# A nanobody against Wolbachia ribosomal RNA large subunit methyltransferase E

The nanobody covers a largely helical surface of ribosomal RNA large subunit methyltransferase E from Wolbachia pipientis wMel. A hydrophobic patch lies at its centre, bordered by loops and by charged and polar side chains. All structures and outcomes described here are computed predictions, and none has been checked by experiment.

Target sequence: MNDQYVQKTSKDGYRSRSAYKLVEMDNKFKLFQEGQKIIDLGASPGGWSQVASQKGANVVALDIKPMNAINGVEFIQCDIINEFEILREKFKDQKFDVILSDMAPESCGLKSLDHIRIMLLCEAALNFAKHFLSHGGTFVVKIFQGESDKDFCNELKKMFKTVKYFKPKSSRSESTEMYLVSLGFIGSKPSI

Starting nanobody: EVQLLESGGGEVQPGGSLRLSCAASGFTLKDYFLSWYRQAPGKQREWVSVILLFGMTFYAESVKGRFTISRDNAKNTLYLQMSSLRAEDTAVYYCAKVKLSWYDTLEFDPDYWGQGTLVTVKP

Backbone model:
Amino acid sequence: MNDQYVQKTSKDGYRSRSAYKLVEMDNKFKLFQEGQKIIDLGASPGGWSQVASQKGANVVALDIKPMNAINGVEFIQCDIINEFEILREKFKDQKFDVILSDMAPESCGLKSLDHIRIMLLCEAALNFAKHFLSHGGTFVVKIFQGESDKDFCNELKKMFKTVKYFKPKSSRSESTEMYLVSLGFIGSKPSI
Amino acid sequence: EVQLLESGGGEVQPGGSLRLSCAASGFTLKDYFLSWYRQAPGKQREWVSVILLFGMTFYAESVKGRFTISRDNAKNTLYLQMSSLRAEDTAVYYCAKVKLSWYDTLEFDPDYWGQGTLVTVKP
């Protein structure tokens, strides 16, 4: 990909162009404060972890893919869905101020199936946040506009004081990708 | 030990209804993706429905509008309410705890599944 953000990414030392999407969101929503504990879900190659670490956050990066070390970032290679019990034990008695997810599957060419895949990842990230996000914490997740994004947004509104859609300027214009920025975590009620 | 035990299958007339149950043990149902599959005689096993962690549901086109997936977290049990049953719905039905290969392709690959329950829709 030879768009202007790919070239800018290389010049600025970011590992991926997605870093600029997080910079835009931080500019608008003030996501980061120095000393925060942050989890970056699906972090590899590390662009979002770089941004958060540069803002003074204590970052734990999780991915099933390997990631080259980033100074100041703890990396754990794991599967946040299939190895969830290991993560629950590892992080018991810990809470995080911000949980980030830029996870997306590769497209399979069938729009309805791709949408289901995206929603699965969004719900996996939210389940992680339900267990590990501090009261008052922030959750940022990638979505794609489609059939179920409004239902997911409504689920977030049960757990957060504020939920906002955000379309980064650095996103490709043809992409339906968006982000849900959820502020002020209040917890979730048990399912009945 | 992880176990999934399906029940509720049987014979029905066309247009009839059945409710399948899947009792889970060895894990907490609410933290995992759960799915129904079916296998007709001589056919490949096919996906039927999935329920996501926070209640969103998706269905194969062949069953949309006729089948409803649900779960009861307190009973650690997954359900499939089947209505307007047709001869082509005759199959062994399996529930599954699925795993996701999210870094390559997102697939509903069974991690564990039960022994199945037979549904027969009479001609």
């Amino acid at each position: 990909m030879n768009d202007q953000y790919v070239q800018k990414t290389s010049k600025d030392g970011y590992r991926s162009r997605s870093a600029y999407k997080l910079v835009e969101m931080d500019n608008k929503f003030k996501l980061f404060q120095e000393g925060q504990k942050i989890i970056d879900l699906g972090a590899s190659p590390g662009g979002w972890s770089q941004v958060a670490s540069q803002k003074g956050a204590n970052v734990v990066a999780l991915d099933i893919k390997p990631m080259n070390a980033i100074n100041g970032v703890e990396f754990i290679q794991c599967d946040i869905i299939n190895e969830f019990e290991i993560l629950r034990e590892k992080f018991k008695d810990q809470k995080f101020d911000v949980i980030l997810s830029d996870m997306a599957p590769e497209s399979c060419g069938l729009k309805s199936l791709d949408h289901i895949r995206i929603m699965l990842l969004c719900e996996a990230a939210l389940n992680f946040a339900k267990h590990f996000l501090s009261h008052g914490g922030t959750f940022v997740v990638k979505i794609f506009q489609g059939e179920s994004d409004k239902d997911f947004c409504n689920e977030l509104k049960k757990m957060f004081k504020t939920v906002k859609y955000f379309k980064p300027k650095s996103s490709r214009s043809e992409s339906t990708e968006m982000y849900l920025v959820s502020l002020g975590f209040i917890g979730s009620k048990p399912s009945i | 030990e992880v176990q999934l035990l399906e029940s509720g299958g049987g014979e029905v007339q066309p247009g009839g209804s059945l409710r399948l149950s899947c009792a889970a043990s060895g894990f907490t149902l609410k933290d995992y993706f759960l799915s129904w599959y079916r296998q007709a005689p001589g056919k490949q096993r096919e996906w039927v429905s999935v329920i996501l962690l926070f209640g969103m549901t998706f269905y194969a086109e062949s069953v949309k509008g006729r089948f409803t997936i649900s779960r009861d977290n307190a009973k650690n049990t997954l359900y499939l309410q089947m209505s307007s049953l047709r001869a082509e719905d005759t199959a062994v039905y399996y529930c599954a705890k699925v795993k996701l290969s999210w870094y390559d392709t997102l697939e509903f690959d069974p991690d564990y599944w039960g022994q199945g329950t037979l549904v027969t829709v009479k001609p």

Numbering is sequential along each chain and follows no antibody scheme. At the start, the binder's Phe33, Leu52 and Leu100 gather around target Leu120, while binder Asp31 forms a salt bridge with target Arg88. Replacements are always in the binder, and each design is made from the best design so far.

## 1. Lys99Ser and Tyr103Phe

Together, Lys99Ser and Tyr103Phe probably improve binding slightly. Both lie in CDR3. Lysine rests against target Asn82, whereas serine hydrogen-bonds to it. Phenylalanine keeps the tyrosine's contact with target Lys65 but leaves Ile64. A short hydroxyl may suit the asparagine better, though the effects of the replacements cannot be separated. Both are carried forward.

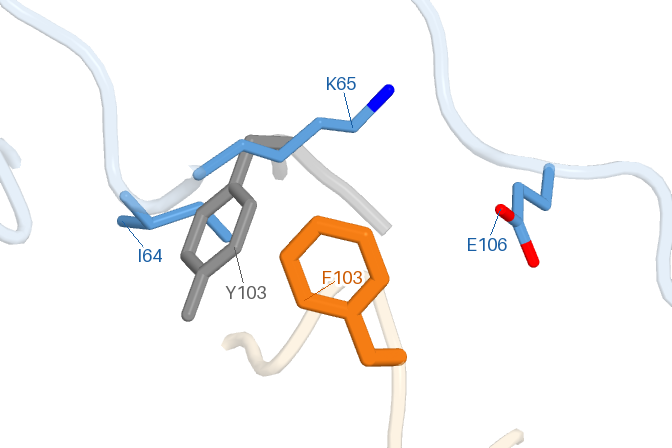
Tyr103Phe near target Ile64, Lys65 and Glu106, with the old binder laid onto the new pose, the old side chain gray, the new one orange and target residues blue. Dashes in these pictures mark polar contacts in a single prediction; only those that persist from model to model count as bonds in the text.

## 2. Phe33Met, Phe54Lys and Asp111Tyr

According to the prediction, the Phe33Met, Phe54Lys and Asp111Tyr variant binds far worse than the best design so far. In CDR2, Lys54 gains a salt bridge to target Glu155 but sits near the like-charged Lys130. It loses the backbone hydrogen bond to target Glu123 and the ring's contacts with Leu126, Asn127 and Met159. In CDR1, Met33 no longer reaches target Ile81, and Tyr111 in CDR3 finds no lasting partner. The pose shifts, plausibly because aromatic packing is lost. Nothing is kept.

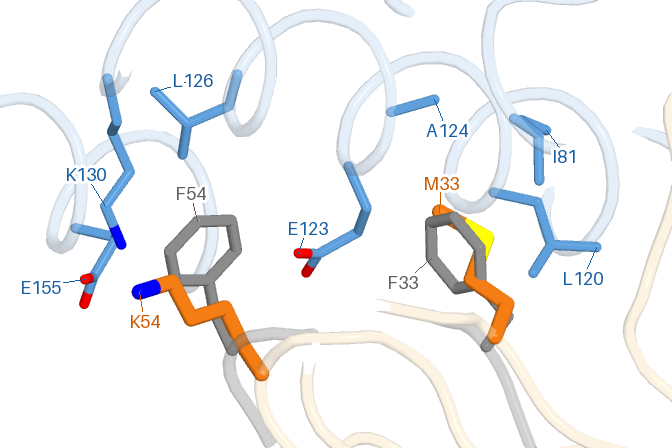
Phe54Lys and Phe33Met among target Ile81, Glu123, Leu126, Lys130 and Glu155.

## 3. Leu52Tyr, Val98Tyr, Leu100Gly and Phe103Tyr

Consider Leu52Tyr, Val98Tyr, Leu100Gly and Phe103Tyr, which are predicted to hurt binding badly. In CDR2, Tyr52 adds a hydrogen bond to the backbone of target Ile116. In CDR3, Gly100 gives up the leucine's hold on target Ile81, Leu120 and Leu121. Binder Tyr98 stays marginal, and Tyr103 moves to target Ile64 and Asp79. Extra bulk and a new gap on the same hydrophobic patch may explain why the pose shifts. The design is dropped.

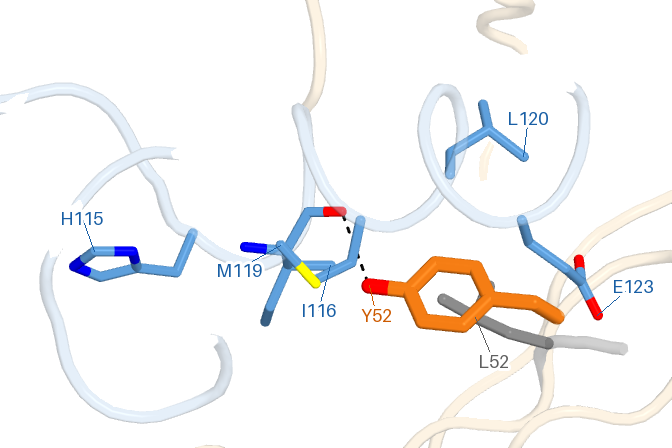
Leu52Tyr beside target Ile116, Met119, Leu120 and Glu123.

## 4. Phe58Tyr, Ser99Thr and Trp102Asp

The computed effect of Phe58Tyr, Ser99Thr and Trp102Asp on binding is about neutral. Tyr58 in CDR2 trades contact with target Met119 for a hydrogen bond to Ser148, and binder Thr99 preserves the bond to target Asn82. Asp102 in CDR3 loses the tryptophan's contacts with target Ile64, Met103 and Leu121. Gains and losses may cancel, and the best design so far stands.

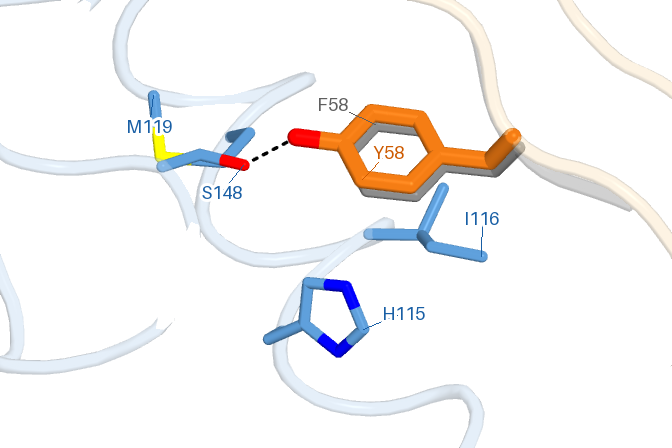
Phe58Tyr with target His115, Ile116, Met119 and Ser148.

## 5. Tyr32His

The predicted consequence of Tyr32His is stronger binding. This CDR1 tyrosine only grazes the target, whereas histidine settles against target Glu85 and hydrogen-bonds to it. Neighbouring binder Asp31 also gains a hydrogen bond to target His131. The smaller ring seems to place a donor where the carboxylate can use it. As the only change, this replacement earns the credit, and it is kept.

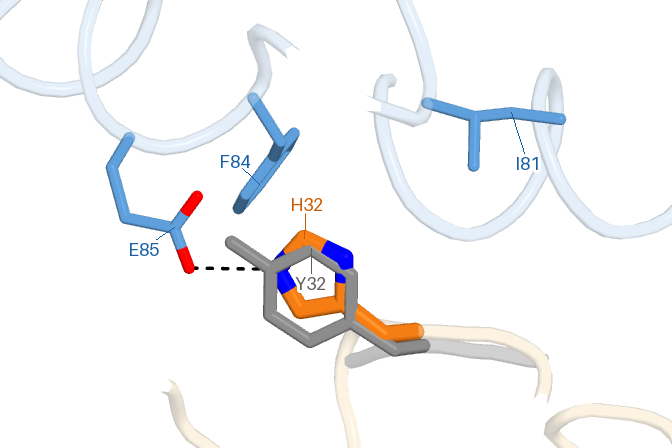
Tyr32His beside target Ile81, Phe84 and Glu85.

## 6. Leu53Ile, Met56Arg, Ser101Arg and Pro110Tyr

The Leu53Ile, Met56Arg, Ser101Arg and Pro110Tyr variant is expected to gain a little affinity. In CDR2, Arg56 leaves target Met119 and Glu123 but forms a salt bridge with Asp151, while binder Ile53 keeps the leucine's contacts. In CDR3, Arg101 only brushes the target and Tyr110 makes no lasting contact. Charge pairing is a plausible contributor, though it is not isolated. All are carried forward.

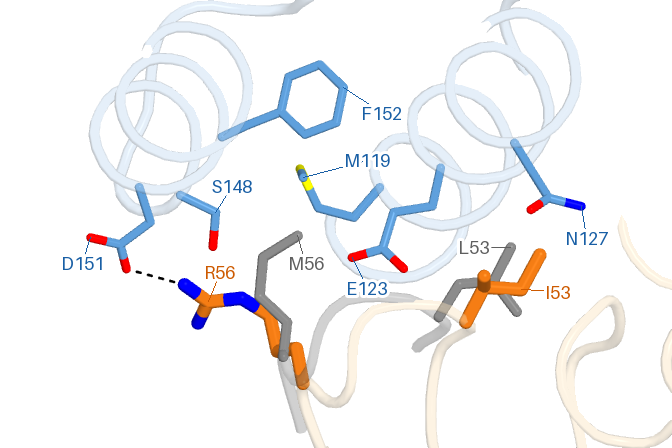
Met56Arg and Leu53Ile with target Met119, Glu123, Asn127 and Asp151.

## 7. Thr28Gly, His32Lys and Phe103Ile

Thr28Gly, His32Lys and Phe103Ile probably make little difference to binding. In CDR1, Gly28 loses a backbone hydrogen bond to target Glu85, while Lys32 engages that glutamate through a salt bridge. Binder Ile103 stays against target Arg117 and Leu120 and adds Leu121. The lysine and isoleucine appear to do much the same work as the residues they replace. None is adopted.

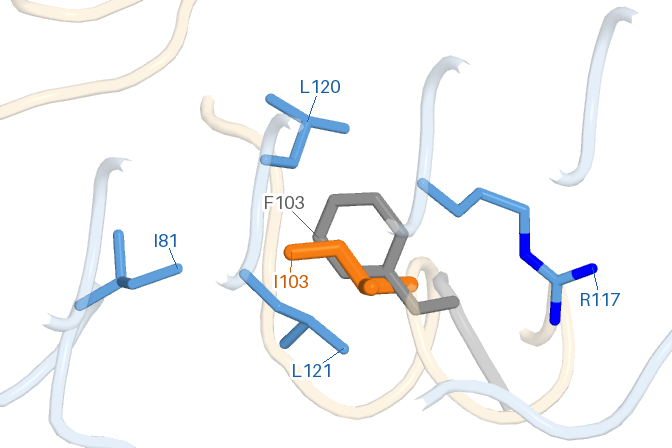
Phe103Ile near target Ile81, Arg117, Leu120 and Leu121.

## 8. Asp104Gly

According to the prediction, the Asp104Gly variant binds about as well as the best design so far. This CDR3 aspartate merely skims target Ile64, Glu106 and Arg117, and glycine has no stable partner. The side chain seems to contribute little in this pose. The replacement is not kept.

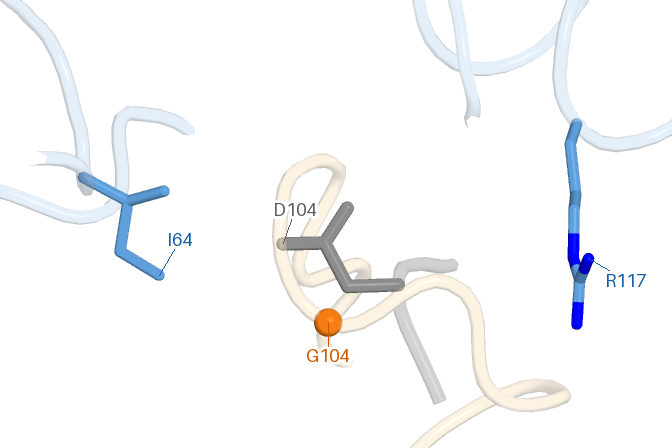
Asp104Gly with target Ile64 and Arg117.

## 9. Ile53Val and Asp104Ser

Next come Ile53Val and Asp104Ser, which hurt modelled binding. Val53 retains the backbone hydrogen bond to target Glu123 and the contact with Asn127, and binder Ser104 gains a backbone hydrogen bond to target Arg117. Elsewhere, binder Lys97 loses its bond to target Asn82, but other contacts appear. These changes do not clearly explain the decline. Both replacements are discarded.

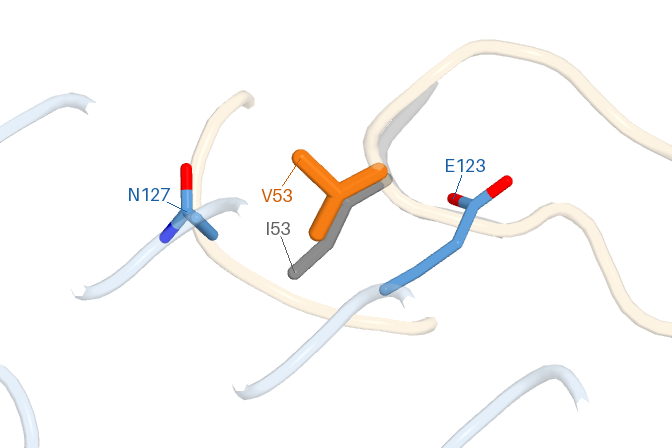
Ile53Val beside target Glu123 and Asn127.

## 10. Phe58Tyr, Asp104Thr, Thr105Gly and Leu106Tyr

The predicted effect of Phe58Tyr, Asp104Thr, Thr105Gly and Leu106Tyr is roughly neutral. Tyr58 hydrogen-bonds to target His115. In CDR3, Thr104 pairs its backbone with that of target Glu106, Gly105 hardly meets the surface, and Tyr106 moves from target Leu113 to Ile64 and Lys65. Hydrogen bonds to target Ile81 and Asn82 are lost, perhaps offsetting the gains. The best design so far is unchanged.

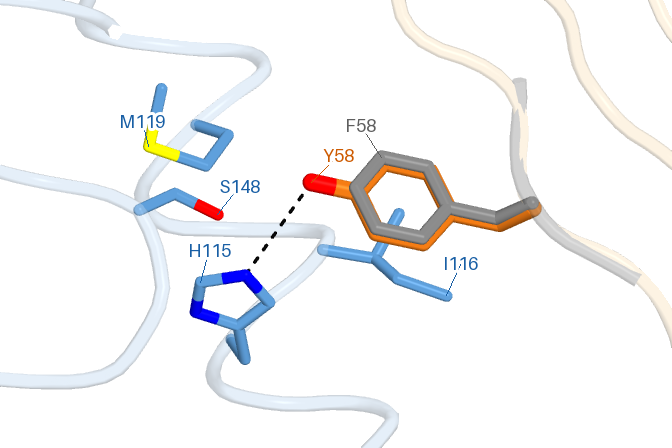
Phe58Tyr among target His115, Ile116, Met119 and Ser148.

## 11. Lys30Ser, Leu100Asp and Asp104Gly

The computed consequence of Lys30Ser, Leu100Asp and Asp104Gly is strengthened binding. Ser30 removes a positive CDR1 charge near target Arg88, which may relieve repulsion. The pose shifts, and binder Asp100 leaves target Asp79 and Ile81 to lie against Leu120 and Leu121, with a backbone hydrogen bond to Arg117. Asp104Gly is neutral alone, so the benefit likely comes from the other replacements or from the combination. All are kept.

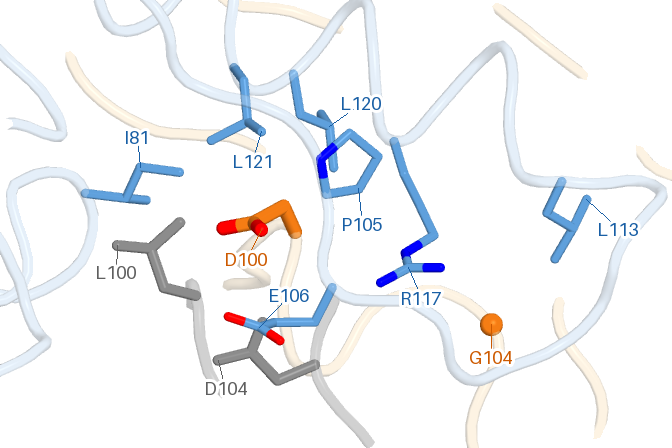
Leu100Asp and Asp104Gly near target Ile81, Leu113, Arg117, Leu120 and Leu121, with the old binder laid onto the new pose.

## 12. Phe58Tyr, Trp102Gly and Asp111Asn

The Phe58Tyr, Trp102Gly and Asp111Asn variant is expected to gain affinity. Tyr58 stays against target Ile116 and adds a hydrogen bond to Ser148. Binder Trp102 has only a glancing contact in this pose, and neither Gly102 nor Asn111 holds the target. Nearby, binder Gly104 and Thr105 now engage target Leu110 and Gly109, so the new glycine may let CDR3 settle onto that loop. Phe58Tyr also appears in neutral designs 4 and 10, leaving its share uncertain. All are carried forward.

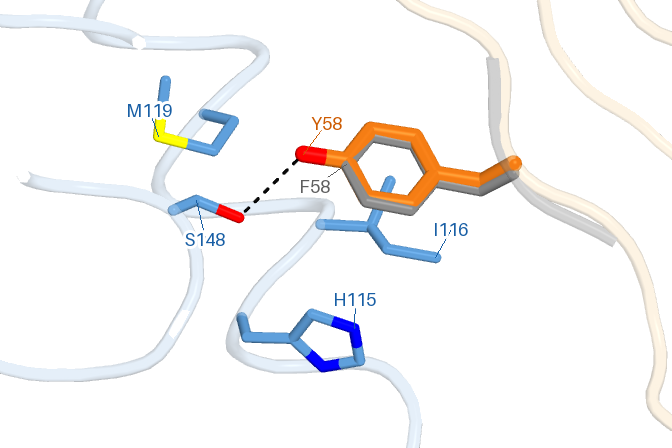
Phe58Tyr beside target His115, Ile116, Met119 and Ser148.

## 13. Asp31His, Phe33Lys and Phe103Trp

Asp31His, Phe33Lys and Phe103Trp probably impair binding severely. The variant cannot be placed reliably on the target, so only the old contacts offer clues. Asp31His removes the acidic partner of target Arg88, Phe33Lys puts a charge where a ring covers target Ile81, Leu120 and Ala124, and Phe103Trp adds bulk beside target Leu113 and Ile116. Any of these could contribute. The design is dropped.

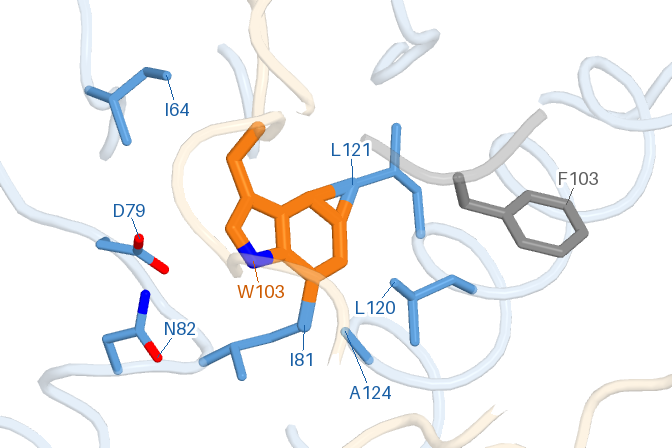
Phe103Trp with target Ile64, Ile81, Leu120 and Leu121, the old binder laid onto the new pose.

## 14. Asp100Leu, Gly104Asn and Thr105Gly

According to the prediction, the Asp100Leu, Gly104Asn and Thr105Gly variant binds much like the best design so far. Leu100 lies against target Pro105, Arg117 and Leu121. Binder Asn104 trades the backbone bond with target Leu110 for contact with Leu113, and binder Gly105 lets go of target Cys108 and Gly109. New packing may balance the lost loop contacts. None is kept.

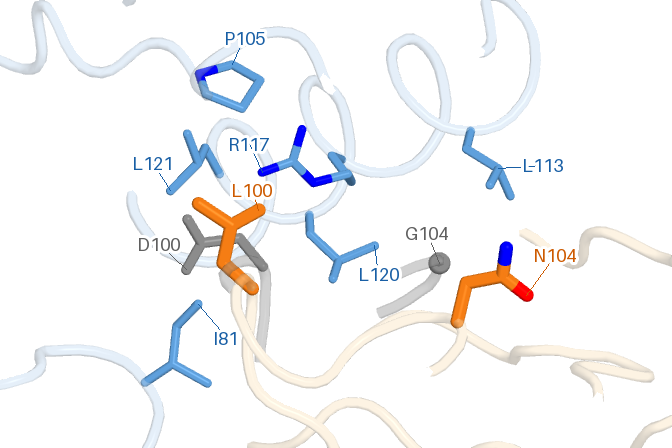
Asp100Leu and Gly104Asn among target Pro105, Leu113, Arg117 and Leu121.

## The resulting nanobody

Design 12 is the best overall. It is predicted to bind far better than the starting nanobody, and its interface is modelled with confidence.

Final sequence: EVQLLESGGGEVQPGGSLRLSCAASGFTLSDHFLSWYRQAPGKQREWVSVILIFGRTYYAESVKGRFTISRDNAKNTLYLQMSSLRAEDTAVYYCAKVSDRGFGTLEFDYNYWGQGTLVTVKP

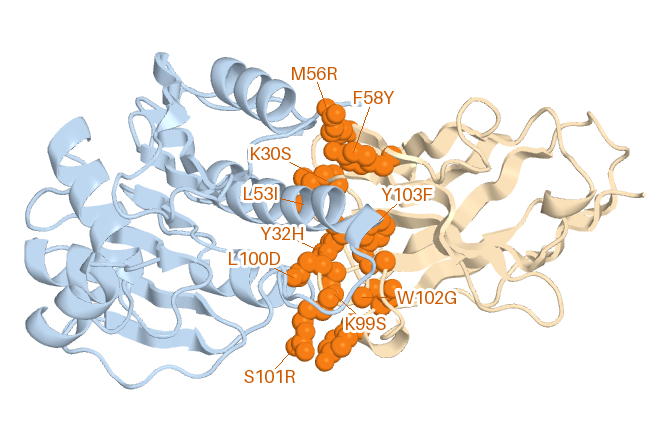
The whole final complex, with the target pale blue, the binder pale orange and side chains that differ from the start as orange spheres.

## What this target wants from a binder

The predictions favor hydrophobic cover over the target helix from Leu113 to Asn127, supplied by binder Phe33, Leu52, Ile53, Phe54, Tyr58, Phe103 and framework Trp47. The backbones of binder residues 53 and 54 also hydrogen-bond to target Glu123.

Around this centre, they favor matched polar partners: binder Asp31 for target Arg88, binder Arg56 for target Asp151, and binder His32 for target Glu85. Only the histidine's benefit is shown in isolation. In CDR3, glycines at 102 and 104 accompany a closer fit to target residues 108 to 110, while binder position 100 accepts aspartate or leucine.

The predictions argue against replacing the binder's rings at 33 and 54, especially with lysine, against combining a bulkier residue 52 with glycine at 100, and against pairing Val53 with Ser104. They also lean toward keeping Asp31 and avoiding a positive charge at binder position 30. Each of these cautions rests on replacements made in groups, so no single residue can be assigned the blame.